# Fitting an antibody Fv to a DNA-packaging protein

The binder covers a mostly helical surface on a DNA-packaging protein from the Terrabacteria group. Acidic side chains surround a small nonpolar patch, and a loop bearing a tyrosine lies to one side.

Target sequence: MLESVKKALRISNNVFDDEVQGLIDAAKMDLEQSGVDPEVINEDDPLIKRAVTVYCKAEFGYDNPDAGRFRDSYESLKNHLSLAGDYHASVE

Starting antibody Fv: VH: EVQLVQSGAEVKKPGSSVKVSCKASGGSLKRSGLSWVRQAPGQGLEWMGVIFPRSGIKNYAQKFQGRVTITADESTSTAYMELSSLRSEDTAVYYCARIFGMSWALASWGQGTLVTVSS VL: NFMLTQPHSVSESPGKTVTISCTRSSGDIGIRRVQWYQQRPGSAPTTVIYEDSKRPSGVPDRFSGSIDSSSNSASLTISGLKTEDEADYYCQSGGFFFTDSVFGGGTKLTVL

Computed backbone of the complex, before any changes:
């Protein structure tokens, strides 16, 4: 996941690897705490990747003028994933 | 509701090391991490560092770089903070706290461990 | 590096409203989320606000957080003050790196 997120952020070196990995972990932890099944978060799932990537776009760097738009998109994706049957942590 | 239970108070001499433990009760550290924060008597909170064991993330405040080591043992659900080359100004209450949410806010604070450094 | 500056102390009467400020010395206050912690004497801190304005479960809605970009500050507002609100309050935010953390100097709230 690190390399795909770095590509979306247009990062071609490893100077920010720890920073980007920290953001990935923050997004995953937030999804789990919102009710998303931990087992699907550890997979290369397209919706999980999109949610994590949008979070990283919102929070990476200093002075991001689009941060609010990406934050809103992340919240929308998180709410969808926490309620969707294939992603929901609750077992009846 | 995970509870954090820390090791007991310690009295140390200058130049020695201390290792404070923080055990998660009723949960696991695998999907969460811990920060360490200290508070000298009559002073404010001072962040020391963070560990997220699953990804191996560690970060230390610059002030403690080279003196602090934060580790975790996932099999016992216990994190450790070791501070070396102790000085009298390291006398403080040391807290662990779970990180929470997308900003890694601190929640579920341990009870604190008093470390007294005296000659 | 940056600092978060809080007033040393504030006081107000029960039933009134108090606002505690937290001013960031460099970089925009909005680049990292702001948390607020309450610490009663002899106790560990507890979280009253996270991510600028969100309340953890069990924190009453008379606690609110806000951001003011024009003064580069965050504020904790406590309405309907109770004597149990007498405590030290700390703001916290991150630096250039996401994993860096800095606390404000703390504010002693006295409820008279």
């Amino acid at each position: 996941m690190l390399e795909s997120v770095k590509k979306a952020l247009r990062i071609s070196n490893n100077v920010f690897d720890d920073e980007v990995q920290g953001l990935i972990d923050a997004a995953k932890m937030d999804l789990e705490q919102s009710g998303v099944d931990p087992e699907v978060i550890n997979e290369d799932d397209p919706l999980i990747k999109r949610a994590v990537t949008v979070y990283c776009k919102a929070e990476f760097g200093y002075d991001n003028p689009d941060a609010g738009r990406f934050r809103d998109s992340y919240e929308s994706l998180k709410n969808h994933l926490s309620l969707a049957g294939d992603y929901h942590a609750s077992v009846e | 509701e995970v509870q954090l239970v820390q090791s007991g108070a310690e009295v140390k001499k200058p130049g020695s090391s201390v290792k404070v433990s923080c055990k998660a009760s009723g949960g696991s550290l695998k999907r969460s991490g811990l920060s360490w924060v200290r508070q000298a008597p009559g002073q404010g909170l001072e962040w020391m560092g963070v560990i997220f064991p699953r990804s191996g993330i560690k970060n230390y405040a610059q002030k403690f770089q080279g003196r602090v080591t934060i580790t975790a043992d996932e099999s016992t659900s216990t994190a450790y903070m070791e501070l070396s080359s102790l000085r009298s100004e390291d006398t403080a209450v040391y807290y662990c706290a779970r990180i929470f949410g997308m900003s890694w806010a601190l929640a579920s604070w341990g009870q604190g461990t008093l470390v007294t450094v005296s000659s | 590096n940056f600092m978060l500056t809080q007033p040393h102390s504030v006081s107000e009467s029960p039933g009134k409203t108090v606002t505690i400020s937290c001013t960031r010395s460099s970089g925009d206050i909005g680049i990292r989320r702001v948390q607020w912690y309450q610490q009663r004497p002899g106790s560990a801190p507890t979280t009253v606000i996270y991510e600028d304005s969100k309340r953890p479960s069990g924190v009453p809605d008379r606690f609110s957080g806000s951001i003011d970009s024009s003064s580069n500050s965050a504020s904790l507002t406590i309405s309907g003050l109770k004597t149990e609100d007498e405590a030290d309050y700390y703001c916290q935010s991150g630096g250039f790196f996401f994993t860096d953390s800095v606390f404000g100097g703390g504010t002693k709230l006295t409820v008279l």

Binder residues carry the prefix HC (heavy chain) or LC (light chain), and unprefixed residues belong to the target. Numbering runs sequentially along each chain and follows no antibody scheme. Every structure and outcome here is computed, not measured. Each round alters the best design so far, called the template.

## Round 1: HC S55Y

Upon HC S55Y, the complex is predicted to form far less readily, and the template stays. In CDR-H2, HC Ser55 rests against Gln21 and hydrogen-bonds to Asp25. The variant cannot be placed reliably, so its contacts are unknown. Tyrosine keeps a hydroxyl, but carries it on a large ring that probably cannot reproduce serine's close polar fit.

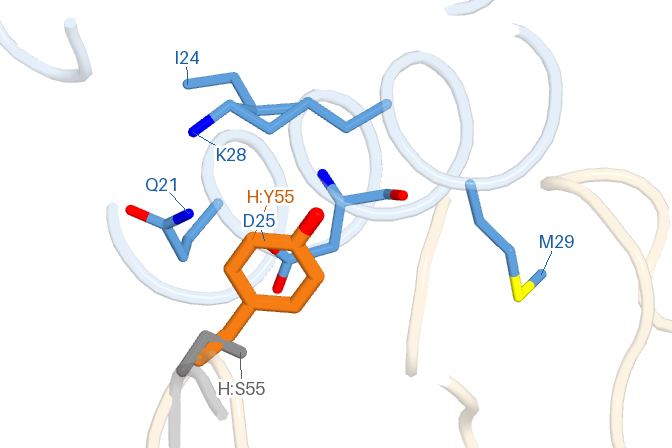
HC S55Y overlaid on the template's pose near Gln21 and Asp25, with the old side chain gray, the new one orange and target residues blue. Only one of the repeated predictions is pictured each time, with dashes for its possible hydrogen bonds; a bond that most other predictions lack is treated as absent in the text.

## Round 2: HC G33I

With HC G33I present, the binder's hold is expected to tighten, and this becomes the template. HC Gly33 in CDR-H1 has no lasting contact, whereas isoleucine reaches Ala26 and Met29. Covering this nonpolar patch with a hydrophobic side chain likely explains the gain. CDR-H2 also picks up contacts with Gly22 and Asp25, although HC Met102 loses its backbone hydrogen bond to Tyr55.

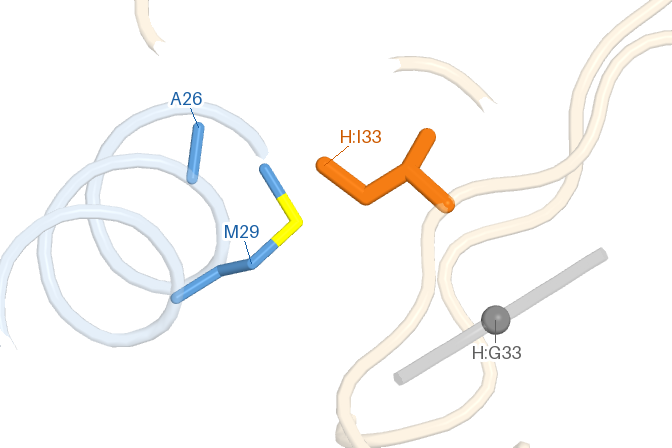
HC G33I beside Ala26 and Met29.

## Round 3: HC G101P/LC T99S

For HC G101P/LC T99S, predicted affinity improves, and both substitutions carry forward. In CDR-H3, HC Gly101 only grazes the target. Proline sits against Ala26, Met29 and Asp30 and makes a backbone hydrogen bond to Tyr55, and its ring may also stiffen the loop. Nearby, HC Trp104 gains a hydrogen bond to Glu59.

In CDR-L3, LC Ser99 brushes Tyr62, where threonine had no stable contact. Proline looks the likelier contributor, but the two are not tested separately.

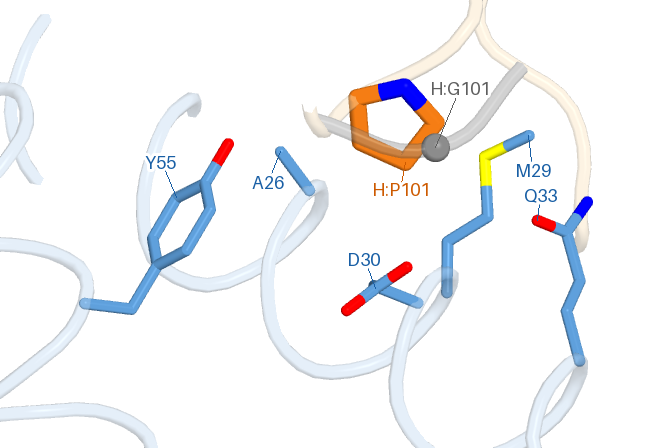
HC G101P among Ala26, Met29, Asp30 and Tyr55.

## Round 4: HC I57V

According to the structural model, HC I57V leaves binding about the same, so the template is kept. Both side chains lie against Asp18 and Gln21 from CDR-H2, suggesting that isoleucine's extra carbon adds little. Elsewhere, the light chain gains contacts with Tyr62 while CDR-H3 loses hydrogen bonds to Glu59 and Arg71.

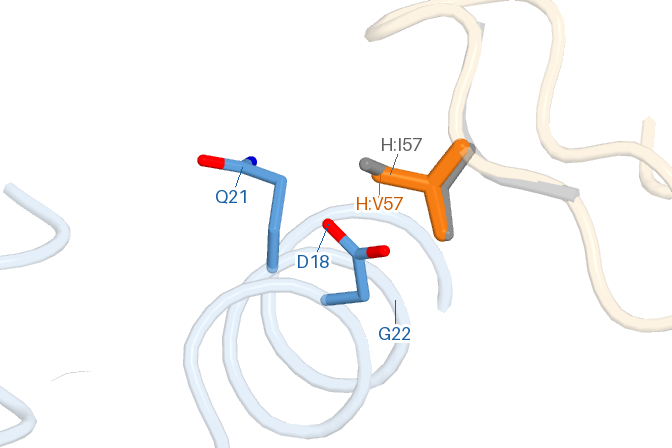
HC I57V beside Asp18 and Gln21.

## Round 5: HC R54I/LC F97S

Upon HC R54I/LC F97S, the modelled complex forms less readily, and the pair is dropped. HC Arg54 in CDR-H2 lies along Asp25 and Lys28, forms a salt bridge with Glu32 and hydrogen-bonds to Asn42. Isoleucine, shorter and uncharged, merely skims Asp25. In CDR-L3, serine replaces the packing of LC Phe97 against Asp18 and Glu19 with a faint touch on Glu19. Losing arginine's polar network is a plausible cause, though either substitution could contribute.

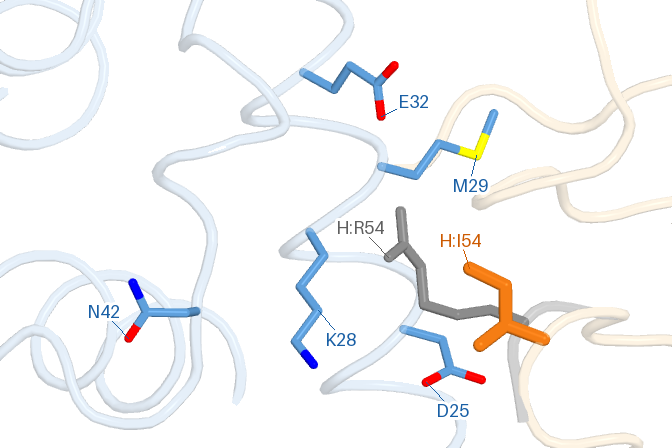
HC R54I with Asp25, Lys28, Glu32 and Asn42.

## Round 6: LC F96T/F97Q

Provided LC F96T/F97Q is present, the predicted hold tightens, and both substitutions enter the template. LC Thr96 settles against Tyr62, where phenylalanine had no persistent contact, while LC Gln97 gives up the packing against Asp18 and Glu19. CDR-L1 also engages the target's loop: LC Arg24 hydrogen-bonds to Tyr62, and LC Ile31 meets Tyr62 and Asp63. Replacing bulky rings with polar side chains may let the light chain sit better, even though LC Gln97 itself has no steady partner.

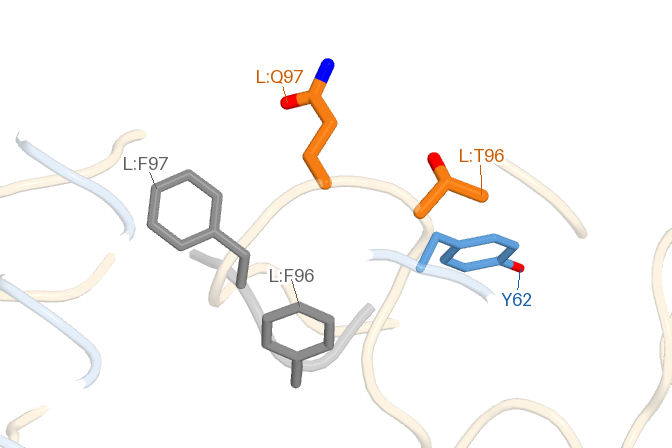
LC F96T/F97Q near Tyr62, with the earlier binder overlaid on the new pose.

## Round 7: HC R54K/LC R33K

For HC R54K/LC R33K, computed affinity falls sharply, and neither is kept. HC Lys54 loses arginine's links to Glu32 and Asn42 and sits near the similarly charged Lys28. In CDR-L1, LC Lys33 loses the salt bridge to Glu59 and only grazes Arg71. HC Ser55 also sheds contacts. Both substitutions preserve charge, so arginine's reach and broad hydrogen-bonding group appear to matter at one site or both.

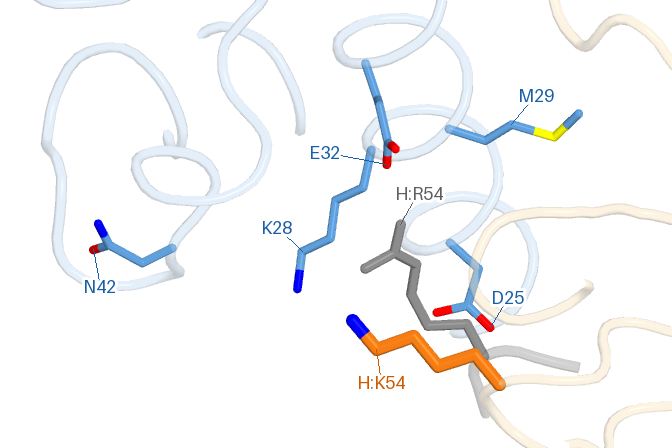
HC R54K with Lys28, Glu32 and Asn42.

## Round 8: LC T96F/F98L

In the structural model, LC T96F/F98L leaves binding essentially unaffected, and the template stands. LC Phe96 now contacts Tyr62, as threonine does. Further along CDR-L3, LC Phe98 covers Glu19, Gly22 and Leu23, whereas leucine leans on Glu59. HC Trp104 switches its hydrogen bond from Glu59 to Tyr55. These exchanges seem to balance.

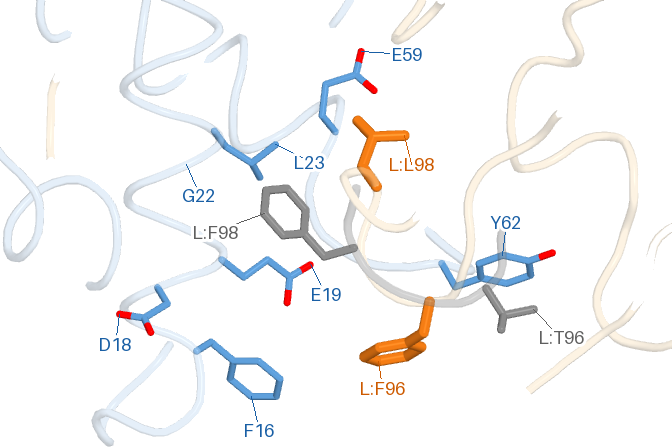
LC T96F/F98L with Glu19, Leu23, Glu59 and Tyr62.

## Round 9: HC I57V/LC T96F

Upon HC I57V/LC T96F, the complex is predicted to form about as readily, so the template is unchanged. HC Val57 retains the packing against Asp18 and Gln21, and LC Phe96 that against Tyr62. Since restoring this phenylalanine again costs little, the gain in round 6 may owe more to LC F97Q.

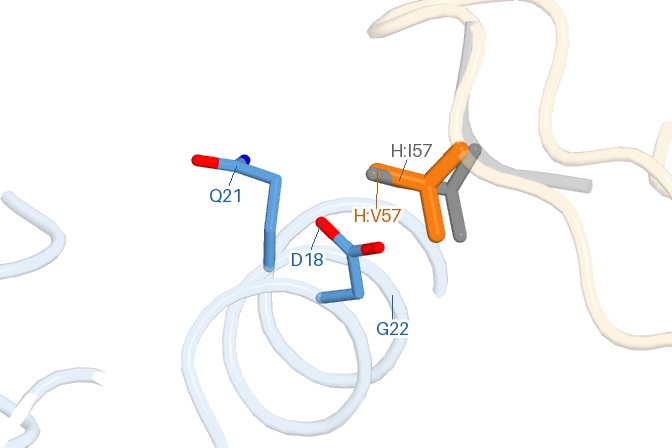
HC I57V near Asp18, Gln21 and Gly22.

## Round 10: HC S32I/LC Q97L

With HC S32I/LC Q97L in place, the hold is expected to loosen, and the pair is set aside. HC residue 32 in CDR-H1 scarcely reaches Met29 as either serine or isoleucine. LC Leu97 gains only glancing contact with Gly22 and Leu23, while LC Phe98 loses Gly22, and LC Arg24 and LC Ile31 lose contacts with Tyr62. The added hydrophobic groups apparently bury little and may unsettle their neighbours.

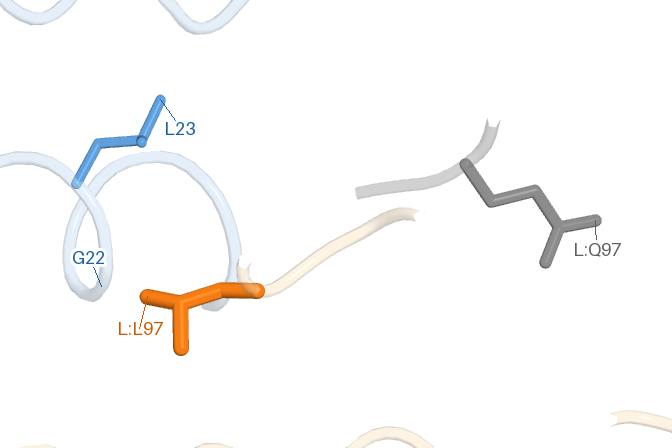
LC Q97L near Gly22 and Leu23, with the template overlaid on the new pose.

## Round 11: LC F98L

For LC F98L alone, predicted affinity is retained, and the template keeps phenylalanine. As in round 8, leucine trades Glu19, Gly22 and Leu23 for Glu59, and HC Trp104 bonds to Tyr55 instead of Glu59. An aromatic ring therefore seems optional at LC position 98.

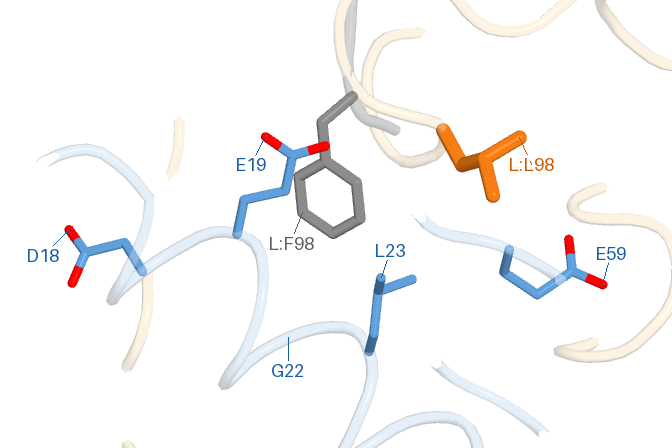
LC F98L with Glu19, Gly22, Leu23 and Glu59.

## Round 12: HC F52R/LC T96A

According to the model, HC F52R/LC T96A greatly decreases binding, and both are discarded. In the template, HC Phe52 of CDR-H2 lies over Gly22, and LC Thr96 meets Tyr62. The variant has no dependable pose to compare. Glycine leaves a flat spot on a helix that may suit a ring better than a flexible, charged arginine, but alanine's shorter reach could also matter.

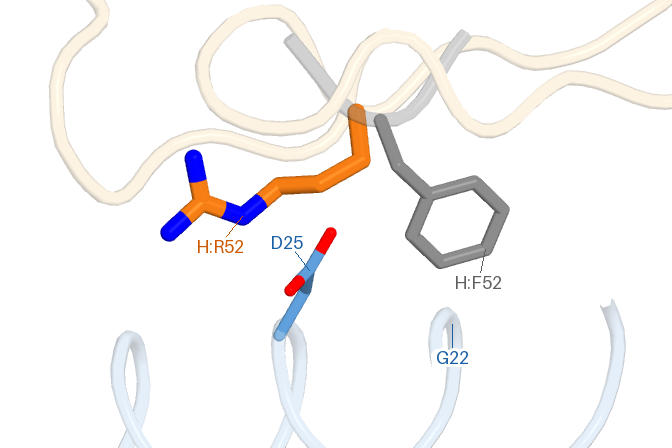
HC F52R overlaid on the template's pose near Gly22 and Asp25.

## Round 13: HC I99M/LC T96V

Upon HC I99M/LC T96V, the computed complex forms less readily, and the template stays. HC residue 99 in CDR-H3 only brushes Met29 before and after. LC Val96 makes less contact with Tyr62 than the similarly shaped threonine, and HC Met102 loses its packing against Arg71. The missing hydroxyl is an insufficient explanation, since phenylalanine is tolerated at LC position 96. The contacts leave the cause unclear.

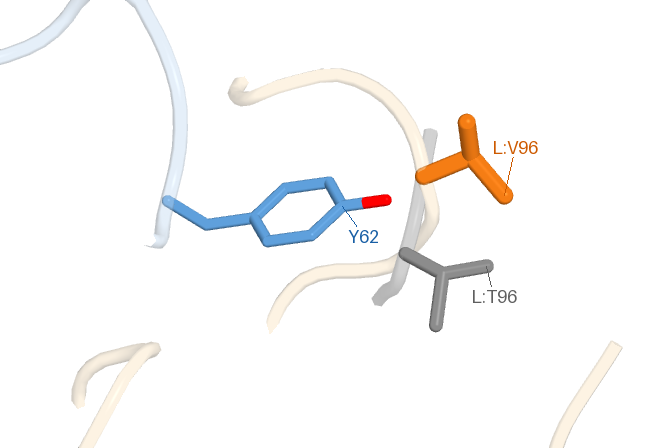
LC T96V beside Tyr62.

## Round 14: HC S55A

With HC S55A present, the predicted hold loosens greatly, so serine stays. HC Ser55 hydrogen-bonds to Gln21 and Asp25 and also makes a backbone hydrogen bond to Asp25. Alanine hardly meets either residue. Because it removes just the hydroxyl, this substitution points to those polar interactions as important. Asp25 is probably the key partner, as the Gln21 bond also disappears in the neutral rounds 8, 9 and 11.

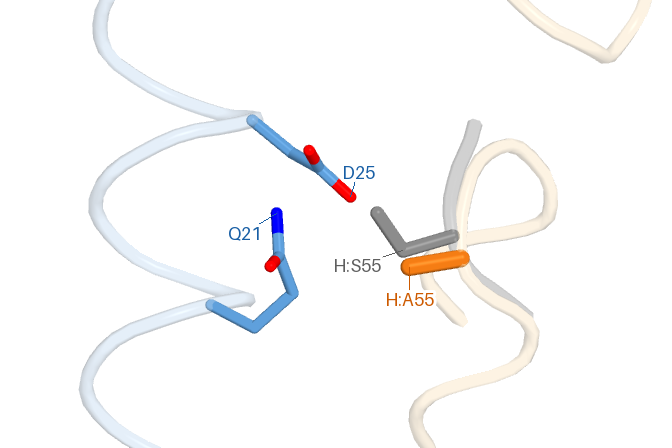
HC S55A beside Gln21 and Asp25.

## Round 15: HC S55R

For HC S55R, modelled affinity is greatly diminished, and the template is kept. Arginine replaces serine's hydrogen bonds with a salt bridge to Asp25, but brings positive charge near Lys28. Its neighbour HC Arg54 also ends up with its charge near Lys28 and loses its salt bridge with Glu32. A new salt bridge can evidently cost more than it returns. Together with tyrosine and alanine, this suggests that the site needs both small size and hydrogen bonding.

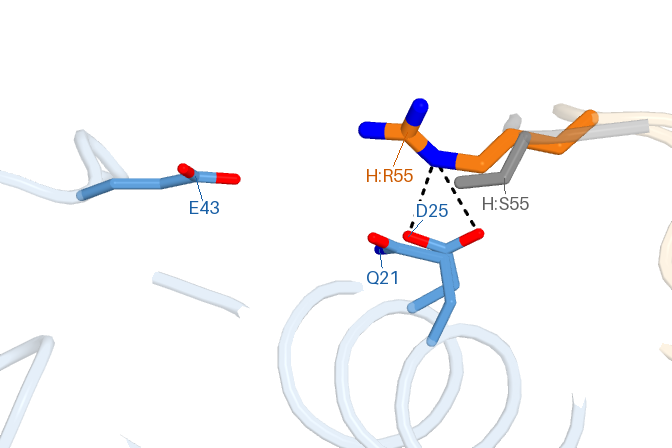
HC S55R with Gln21, Asp25 and Glu43.

## Round 16: HC W104F/LC R33H

In the structural model, HC W104F/LC R33H decreases binding, and neither carries forward. Both original residues engage Glu59, HC Trp104 by a hydrogen bond and LC Arg33 by a salt bridge. Neither replacement keeps a stable contact. Phenylalanine lacks tryptophan's ring NH, and histidine is shorter than arginine and mostly neutral. Depriving Glu59 of these partners likely explains the loss, though each substitution's share is unknown.

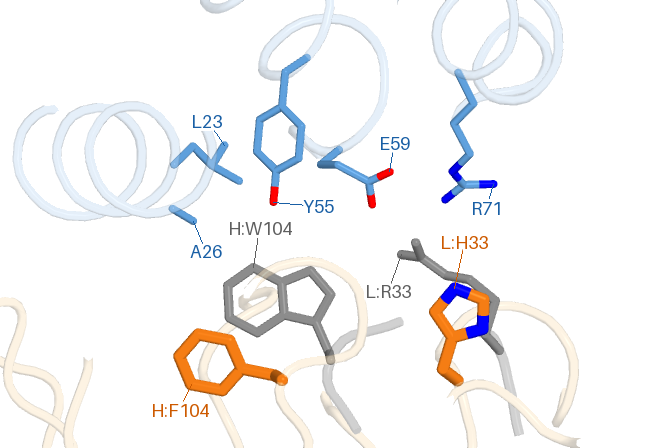
HC W104F/LC R33H with Tyr55, Glu59 and Arg71.

## Round 17: HC R31N/I57L

Upon HC R31N/I57L, the complex is predicted to form far less readily, and the template stands. In CDR-H1, the salt bridge from HC Arg31 to Glu32 becomes a hydrogen bond from neutral asparagine. HC Leu57 keeps Asp18 but loses Gln21, and the hydrogen bonds from HC Ser55 to Gln21 and HC Trp104 to Glu59 disappear. The cause may be the lost charge, leucine's different branching, or both.

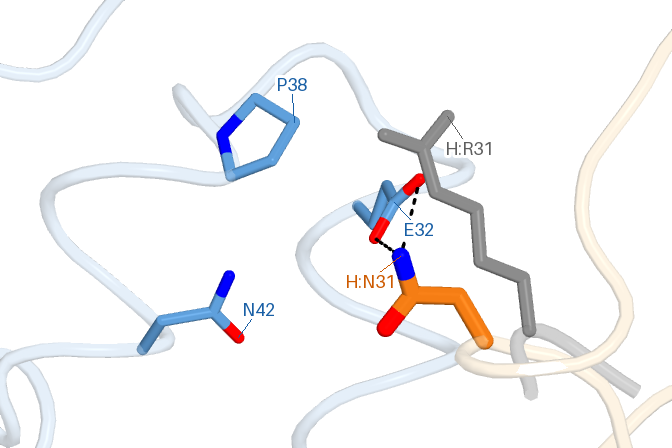
HC R31N with Glu32, Pro38 and Asn42.

## The resulting design

The best design comes from round 6 and carries HC G33I/G101P and LC F96T/F97Q/T99S. It is predicted to bind far better than the start, and its interface is modelled with confidence.

Final sequence: VH: EVQLVQSGAEVKKPGSSVKVSCKASGGSLKRSILSWVRQAPGQGLEWMGVIFPRSGIKNYAQKFQGRVTITADESTSTAYMELSSLRSEDTAVYYCARIFPMSWALASWGQGTLVTVSS VL: NFMLTQPHSVSESPGKTVTISCTRSSGDIGIRRVQWYQQRPGSAPTTVIYEDSKRPSGVPDRFSGSIDSSSNSASLTISGLKTEDEADYYCQSGGTQFSDSVFGGGTKLTVL

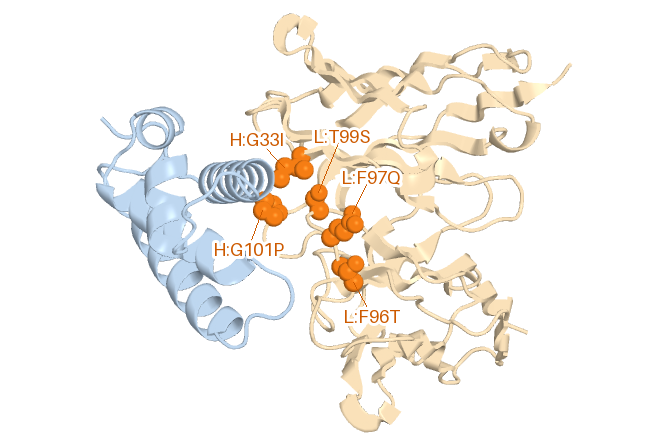
The final complex, with the target pale blue, the binder pale orange and side chains that differ from the start as orange spheres.

## What this target wants from a binder

The predictions favor nonpolar cover over Ala26 and Met29, supplied by HC Ile33 and probably HC Pro101. Around that patch they favor precisely placed polar groups, most clearly a small hydroxyl side chain at HC position 55 facing Asp25. Paired substitutions give less direct support for HC Arg31 and HC Arg54 at Glu32, HC Trp104 and LC Arg33 at Glu59, and HC Phe52 over Gly22.

Other sites allow more choice: isoleucine or valine at HC position 57, threonine or phenylalanine at LC position 96, and phenylalanine or leucine at LC position 98. Polar glutamine appears preferable at LC position 97.

The predictions argue against enlarging HC Ser55 or removing its hydroxyl, crowding positive charge near Lys28, shortening the salt-bridging arginines, and adding hydrophobic bulk where it scarcely reaches the target.